# Nanobody substitutions against a Myrmicinae galectin

The target is a galectin from Myrmicinae, possibly a single domain of it.

Target sequence: MTVDIGSKFRVGARLFIAGRLKLLPHSFYVNLQKGKAIYPHPVIPLHLNPRFLYGTSAPYVVMNCWNNGVWSHEERHQGHLSWMPGRDFLLTIRCEYEGYTIWLGNKMIGEFKHRLQSSIADTLRISGDVVLYQLSMSYA

Starting nanobody, numbered sequentially: QVQLVESGGGLVQPRGSLRLSCAASGFKLRFGFTSWYRQAPGKEREMVSTINFLIGSTNYSDSVKGRFTISRDNAKNTVYLHMNSLKPEDTAVYYCNAGHFLENPWGQGTQVTVSS

Backbone model:
């Protein structure tokens, strides 16, 4: 899914992603990116990539950004992630002054300091082993 | 197809009560927010009440606080506006609006008329 968000996702914004994991998920990703292109990669201030690997290991989240034809340094978050195959979830990305905070339900599961200005992203792209129910945005 | 349908409007006497319904088809209301707006003849459309299912909050305009209540029935995929202590100035077409993948579909509206 690709959605034009214009200039709406700026400091103070909260992006809510309601969905369900497929029964045997490998991974999905959420991109905050400049433009709708898939390849060659656009500028991507945030690439958020939850990985489940068909249940062969505990879930983890990878975060990075893409600029000038390369991925930057990868950040990983592991721990007790409450993602369950075939179950509903609420994933929230908050645009904070210093970076993005990532929430699963009411639990923060990661953070990613800004490496690129958040205002660069005008497009939201979500792809992978997820069924989306809703996307919402609010401030505060 | 994504659709919102308002119902429950009508003619009512002052201090009377009405319940408006906003039923959604083609998407689920429980994952977003739903708002009631109203538009009186010659006036701009104004917000009346909002329910945000994601953070569990409700909001009301000052003109309706204490008289109107927004609620929902997830099984019926419906949001309600319970209107009490109605006044002639509440006369308007009432519209519901909901979030759907960062778009905001509107219903066609339902007329509420409070006799003077």
């Amino acid at each position: 899914m690709t959605v034009d968000i214009g200039s709406k996702f700026r400091v103070g914004a909260r992006l809510f992603i309601a969905g369900r994991l497929k029964l045997l998920p490998h991974s999905f990703y959420v991109n905050l990116q400049k433009g709708k292109a898939i390849y060659p990669h656009p500028v991507i201030p945030l690439h958020l990539n939850p990985r489940f690997l068909y249940g062969t290991s505990a879930p983890y989240v990878v975060m990075n950004c893409w600029n000038n034809g390369v991925w930057s340094h990868e950040e990983r978050h592991q721990g007790h992630l409450s993602w369950m195959p075939g179950r509903d979830f609420l994933l929230t990305i908050r645009c904070e002054y210093e970076g993005y905070t990532i929430w699963l339900g009411n639990k923060m599961i990661g953070e990613f300091k800004h490496r690129l200005q958040s205002s660069i992203a005008d497009t939201l792209r979500i792809s992978g082993d997820v069924v989306l129910y809703q996307l919402s945005m609010s401030y505060a | 197809q994504v659709q919102l349908v308002e119902s429950g409007g009508g003619l009512v006497q002052p201090r009377g009560s009405l319940r408006l319904s906003c039923a959604a088809s083609g998407f689920k209301l429980r994952f977003g927010f739903t708002s009631w707006y109203r538009q009186a003849p010659g006036k701009e459309r104004e917000m009346v009440s909002t329910i945000n299912f994601l953070i569990g909050s409700t909001n009301y305009s000052d003109s309706v606080k204490g008289r109107f209540t927004i609620s929902r029935d997830n099984a019926k995929n419906t949001v309600y506006l319970h209107m009490n202590s109605l006044k002639p100035e509440d006369t308007a077409v009432y519209y519901c609006n909901a979030g759907h993948f960062l778009e905001n579909p509107w219903g066609q509206g339902t007329q509420v008329t409070v006799s003077s």

All structures and binding changes here are computed, not measured.

## CDR3 positions 99 and 102

The first candidate changes the binder's glycine 99 to leucine in CDR3. The parent (the best design so far) has no reliable pose, so Gly99 has no known contacts. Introducing leucine is predicted to lower binding, and the pose stays uncertain.

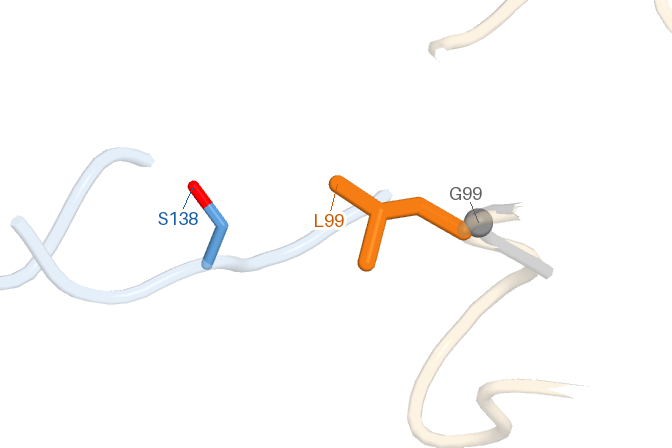
Glycine 99 to leucine near target Ser138, with the parent overlaid on the new pose, the old residue gray, the new orange and the target blue. The close-ups each come from a single predicted structure, whose polar contacts are dashed; the discussion ignores those that don't recur across predictions.

Next, glycine 99 to leucine is joined by phenylalanine 31 to leucine in CDR1 and leucine 54 to isoleucine in CDR2. With the binder so modified, predicted affinity falls. No dependable contacts emerge to explain why.

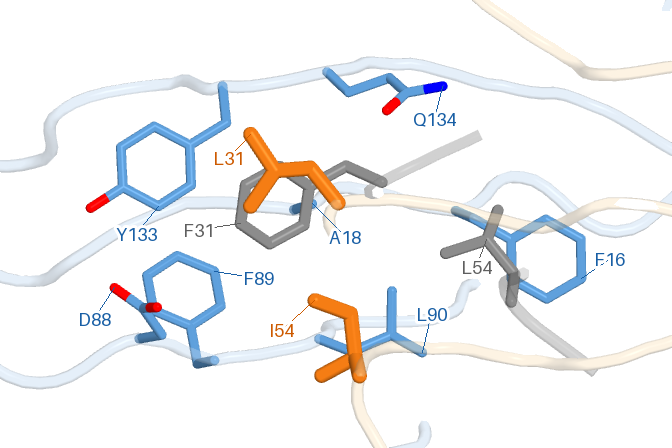
Phenylalanine 31 to leucine and leucine 54 to isoleucine, with target Phe16, Leu90 and Tyr133.

Here leucine 102 to phenylalanine, in CDR3, is examined alone. Modelled binding is diminished, and the larger aromatic side chain does not settle the pose.

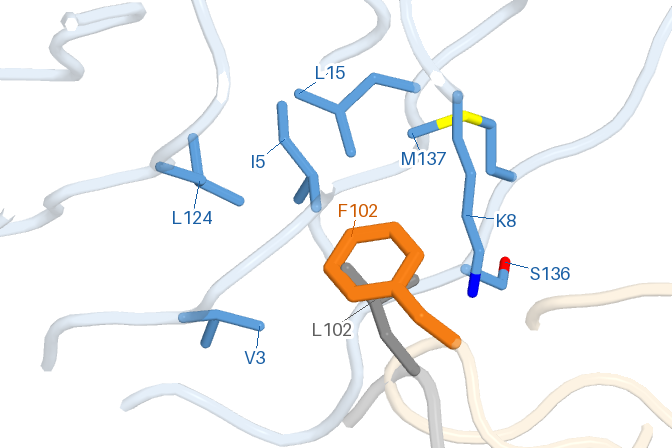
Leucine 102 to phenylalanine, with target Val3, Ile5 and Met137.

Combining leucine 102 to phenylalanine with phenylalanine 31 to leucine and leucine 54 to isoleucine is expected to lower binding. These exchanges among hydrophobic residues also leave the placement unresolved.

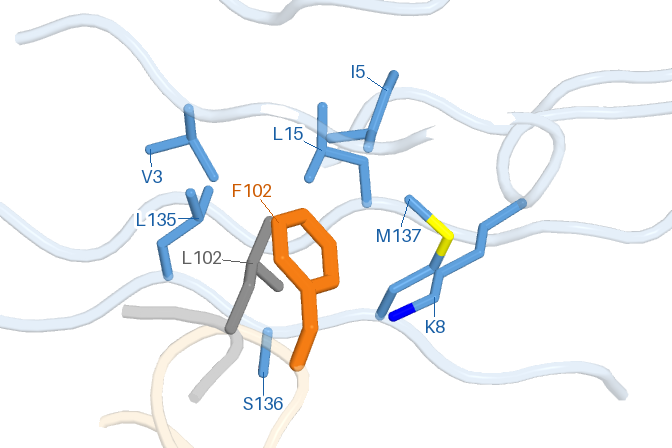
Leucine 102 to phenylalanine, with target Val3, Lys8 and Met137.

## Position 101 and the neighbouring loops

Through phenylalanine 101 to arginine, the binder's CDR3 trades a ring for a flexible positive side chain, and its computed affinity falls. Neither residue has an identifiable partner.

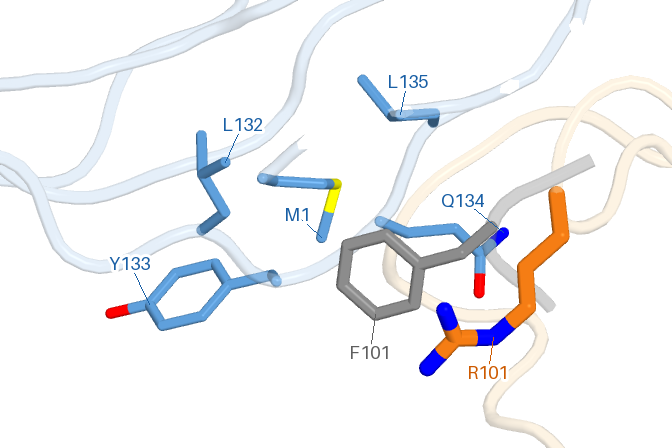
Phenylalanine 101 to arginine, with target Tyr133, Gln134 and Leu135.

This candidate examines phenylalanine 31 to leucine, leucine 54 to glutamine and phenylalanine 101 to serine. Predicted binding is diminished. The loops lose hydrophobic surface, but without a trustworthy pose that is only a possible cause.

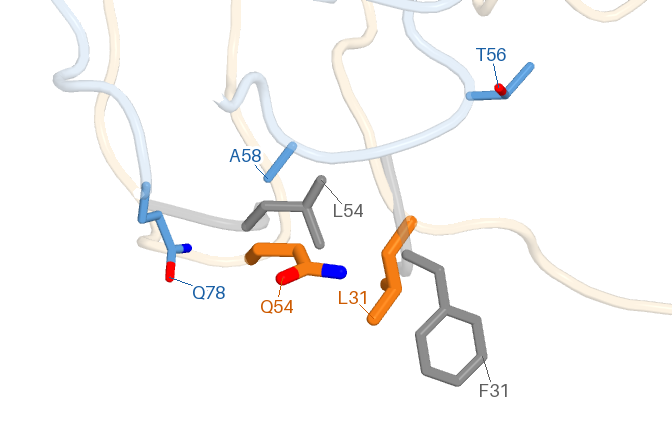
Phenylalanine 31 to leucine and leucine 54 to glutamine, with the parent overlaid on the new pose near target Thr56, Ala58 and Gln78.

Introducing phenylalanine 31 to tryptophan, leucine 54 to isoleucine and phenylalanine 101 to leucine is predicted to lower binding. Keeping all three hydrophobic yields no clear interface either.

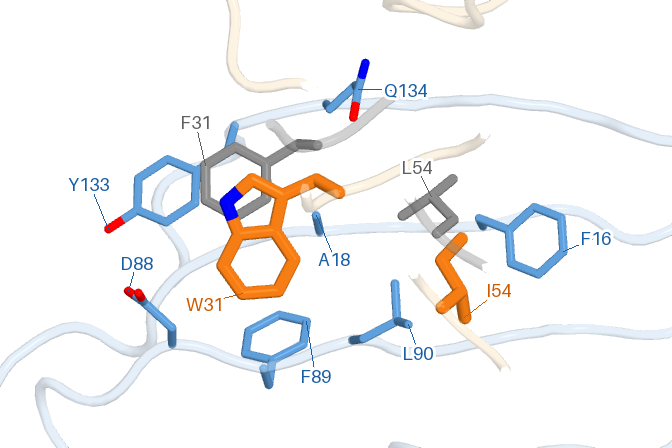
Phenylalanine 31 to tryptophan and leucine 54 to isoleucine, with target Phe16, Phe89 and Tyr133.

The binder is next modified through asparagine 52 to glutamine in CDR2, phenylalanine 101 to arginine and leucine 102 to phenylalanine. Its predicted affinity holds roughly steady. The pose remains uncertain, and the starting design stays the parent.

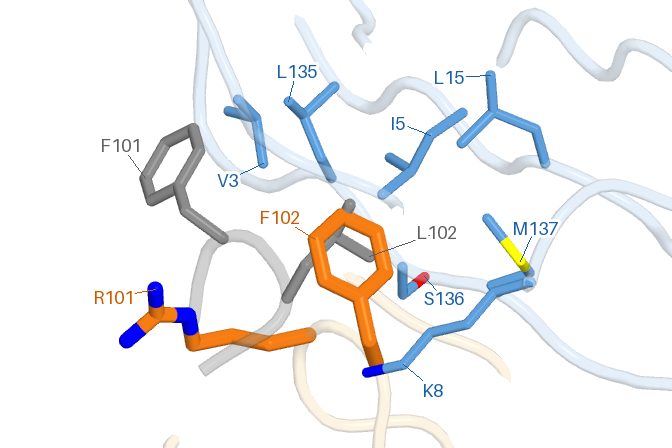
Leucine 102 to phenylalanine and phenylalanine 101 to arginine, with target Val3, Leu135 and Met137.

Here phenylalanine 31 to asparagine, phenylalanine 33 to tyrosine (both CDR1) and phenylalanine 101 to histidine are examined. Computed binding is diminished by this more polar set, with no reliable contacts to interpret.

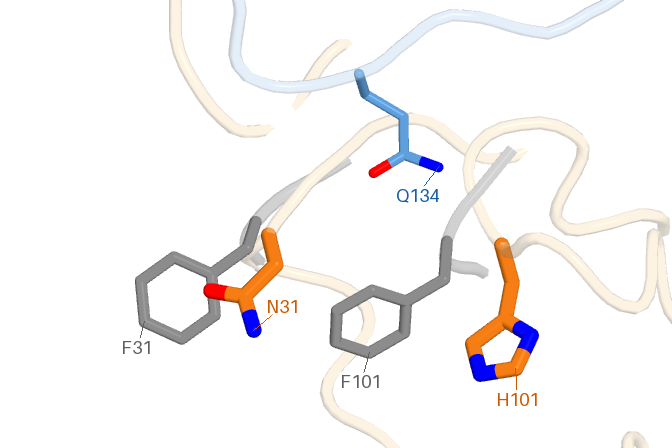
Phenylalanine 101 to histidine and phenylalanine 31 to asparagine, with the parent overlaid on the new pose near target Gln134.

Introducing asparagine 52 to glutamine, glycine 99 to leucine and phenylalanine 101 to arginine is predicted to raise binding. A credible pose appears, and this candidate becomes the parent.

The binder's Gln52 rests against target Leu90. Its Leu99 lies on target Phe16 and Ser138 and makes a backbone hydrogen bond to Gln134, while its Arg101 bonds backbone to backbone with target Leu135 and Met137. CDR3 seems to pair with the edge of a target strand, with leucine adding hydrophobic support. Leu99 and Arg101 each scored worse alone, and Gln52 was never tested alone, so the credit belongs to the combination.

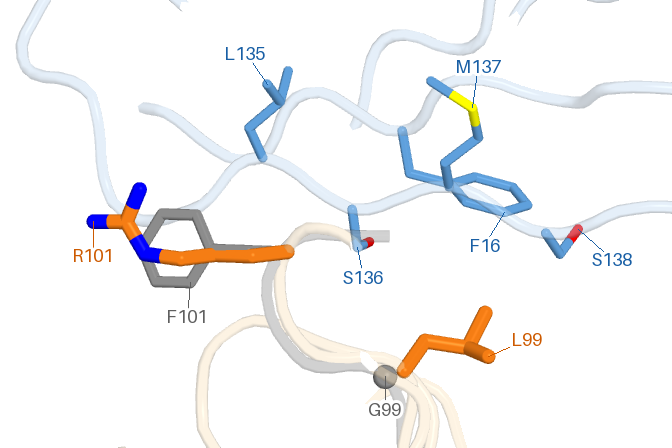
Phenylalanine 101 to arginine and glycine 99 to leucine, with the old parent overlaid on the new pose near target Phe16, Leu135 and Met137.

The next substitutions are phenylalanine 31 to glutamate, histidine 100 to leucine and arginine 101 to phenylalanine. In the parent, Phe31 touches target Tyr133 and Gln134, His100 hydrogen bonds to Gln134, and Arg101 pairs with the strand. So modified, the binder's predicted affinity falls sharply and the pose is lost. Placing a charge against Tyr133 or removing the histidine's bond could contribute. Phenylalanine can make the same backbone bonds as arginine, so the contacts do not explain any preference at 101.

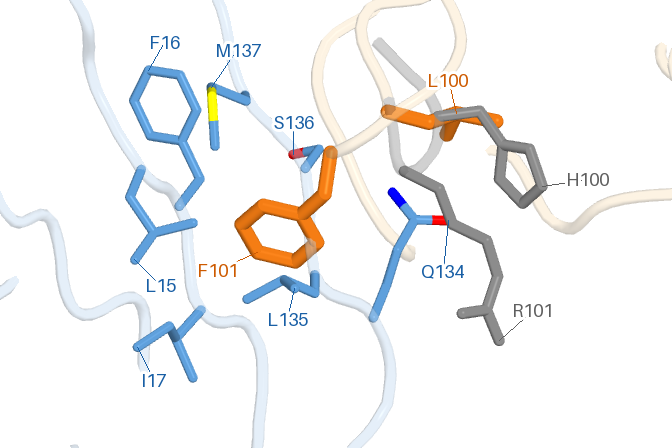
Arginine 101 to phenylalanine and histidine 100 to leucine, overlaid on the parent's pose near target Gln134, Leu135 and Met137.

## CDR3 and CDR2 side chains

Here leucine 102 to phenylalanine is examined on the current parent, whose Leu102 contacts target Met137. Modelled binding is enhanced, and the substitution is carried forward.

The ring reaches target Val3 as well as Met137. The binder's Leu99 gains contact with target Ser136 and Met137, and its Arg101 gains Gln134 but loses the backbone bond to Leu135. Phenylalanine probably covers this hydrophobic patch more fully. The same substitution hurt the starting design's prediction, suggesting that it pays only once CDR3 is positioned.

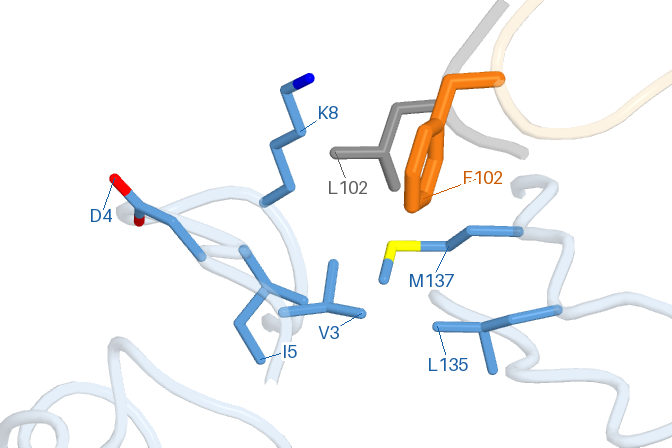
Leucine 102 to phenylalanine, with target Val3, Ile5 and Met137.

The following candidate has leucine 54 to isoleucine, glycine 56 to aspartate (both CDR2) and histidine 100 to tyrosine. The parent's Leu54 touches target Ala18, Asp88 and Tyr133, Gly56 has no persistent partner, and His100 bonds to target Gln134. Introducing these is predicted to raise binding, making this the new parent.

Ile54 now sits against target Asp88 and Phe89, Asp56 remains unengaged, and Tyr100 leans on Gln134 without the hydrogen bond. The binder's Arg101 regains its backbone bond to target Leu135 and nestles against it, while Phe102 reaches Ile5. The contacts that Leu99 and Arg101 had just gained disappear. A better seated CDR3 may explain the gain, but no single substitution is isolated.

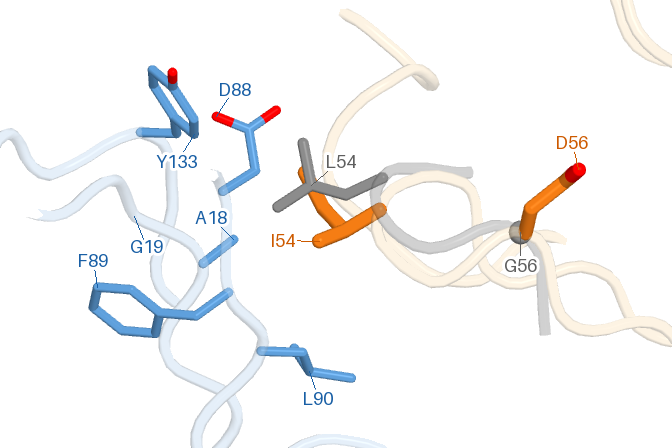
Leucine 54 to isoleucine and glycine 56 to aspartate, with target Asp88, Phe89 and Tyr133.

Next come glutamine 52 to asparagine, leucine 99 to alanine and tyrosine 100 to tryptophan. The old residues contact target Leu90, Phe16 and Ser138, and Gln134, respectively. Through these changes, computed affinity falls steeply and no reliable pose survives. The shorter side chains at 52 and 99 may no longer reach their partners, or tryptophan may be too bulky.

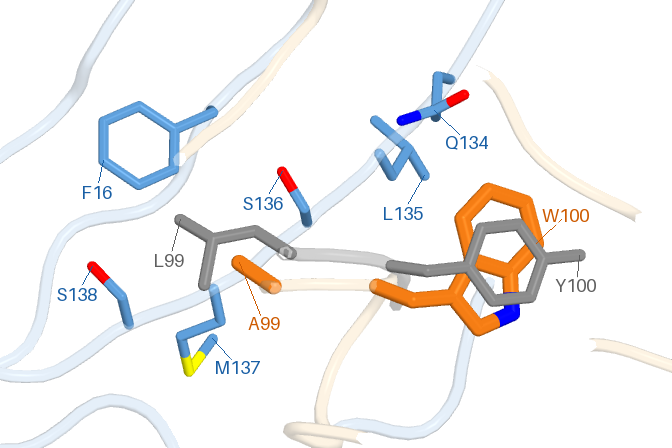
Leucine 99 to alanine and tyrosine 100 to tryptophan, with target Phe16, Gln134 and Ser138.

## CDR1 and the flanks of CDR3

Here phenylalanine 31 to asparagine, leucine 99 to asparagine and asparagine 104 to glutamine are examined. The parent's Phe31 lies on target Tyr133 and Gln134, Leu99 covers Phe16 and Ser138, and Asn104 hydrogen bonds to the backbone of Met137. Predicted binding is greatly diminished.

Both new asparagines make backbone hydrogen bonds to target Gln134, but the contacts with Tyr133 and Phe16 vanish, and Gln104 only grazes Met137 and Ser138. The binder's Tyr100 and Arg101 also lose packing against target Gln134 and Leu135. Backbone bonds apparently cannot make up for the lost hydrophobic cover and Asn104's bond.

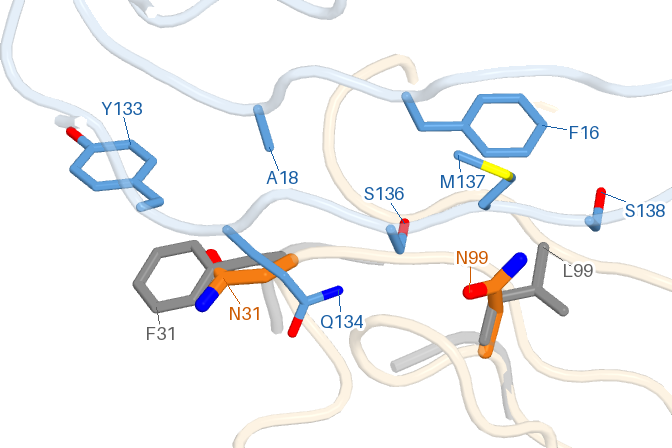
Leucine 99 to asparagine and phenylalanine 31 to asparagine, with target Phe16, Tyr133 and Gln134.

Another candidate changes phenylalanine 31 to valine, glycine 32 to serine and phenylalanine 33 to arginine. In the parent, Phe31 contacts target Tyr133 and Gln134, Gly32 brushes Gln134, and Phe33 rests on Phe16 and Leu90. Introducing these is expected to lower binding.

Val31 keeps both partners, and it and Ser32 hydrogen bond to target Gln134. The binder's Arg30 gains a salt bridge to target Asp88, and its Ser57 bonds to Asn106. However, Arg33 gives up the hydrophobic contacts and sits near the like-charged target Arg14, while Arg101 loses packing against Leu135. The charge at 33 is the likeliest cause, though it is not tested alone.

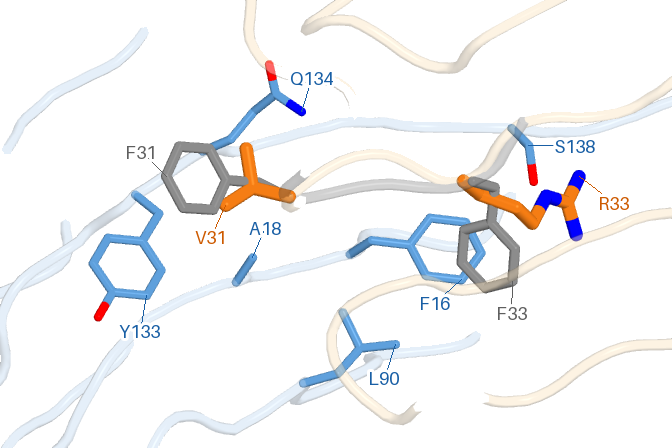
Phenylalanine 31 to valine and phenylalanine 33 to arginine, with target Phe16, Leu90 and Gln134.

## The whole interface

The best design carries Gln52, Ile54, Asp56, Leu99, Tyr100, Arg101 and Phe102. It has a confidently modelled interface and is predicted to bind far better than the start.

Final sequence: QVQLVESGGGLVQPRGSLRLSCAASGFKLRFGFTSWYRQAPGKEREMVSTIQFIIDSTNYSDSVKGRFTISRDNAKNTVYLHMNSLKPEDTAVYYCNALYRFENPWGQGTQVTVSS

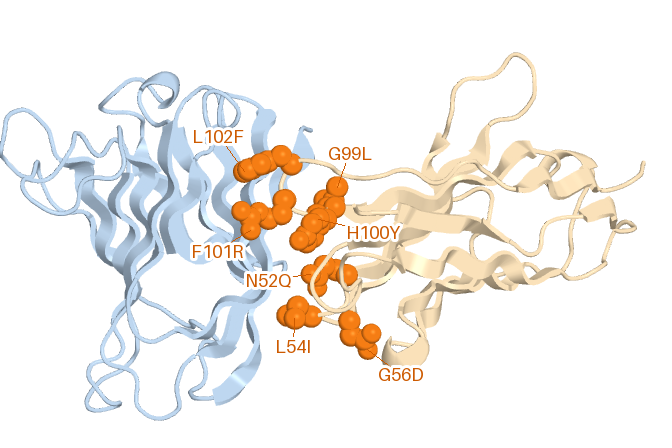
The final complex, with the target pale blue, the binder pale orange and the substituted side chains as orange spheres.

The predictions favor a CDR3 running along the target strand from Gln134 to Ser138, held by backbone hydrogen bonds from Leu99 and Arg101 and by Asn104's bond to Met137. Around that pairing, they favor hydrophobic cover: Leu99 and Phe33 on target Phe16, Phe31 on Tyr133, Tyr100 against Gln134, and an aromatic residue at 102 against Val3, Ile5, Lys8 and Met137. In CDR2, they favor glutamine at 52 reaching target Leu90 and branched hydrophobic residues at 54 and 55, covering Asp88, Phe89, Leu90 and Gly105.

Although these were tested only in combinations, the predictions argue against small or polar residues at 99, polar or charged ones at 31, and positive charge at 33 near target Arg14. Extra hydrogen bonds do not appear to repay lost hydrophobic contact.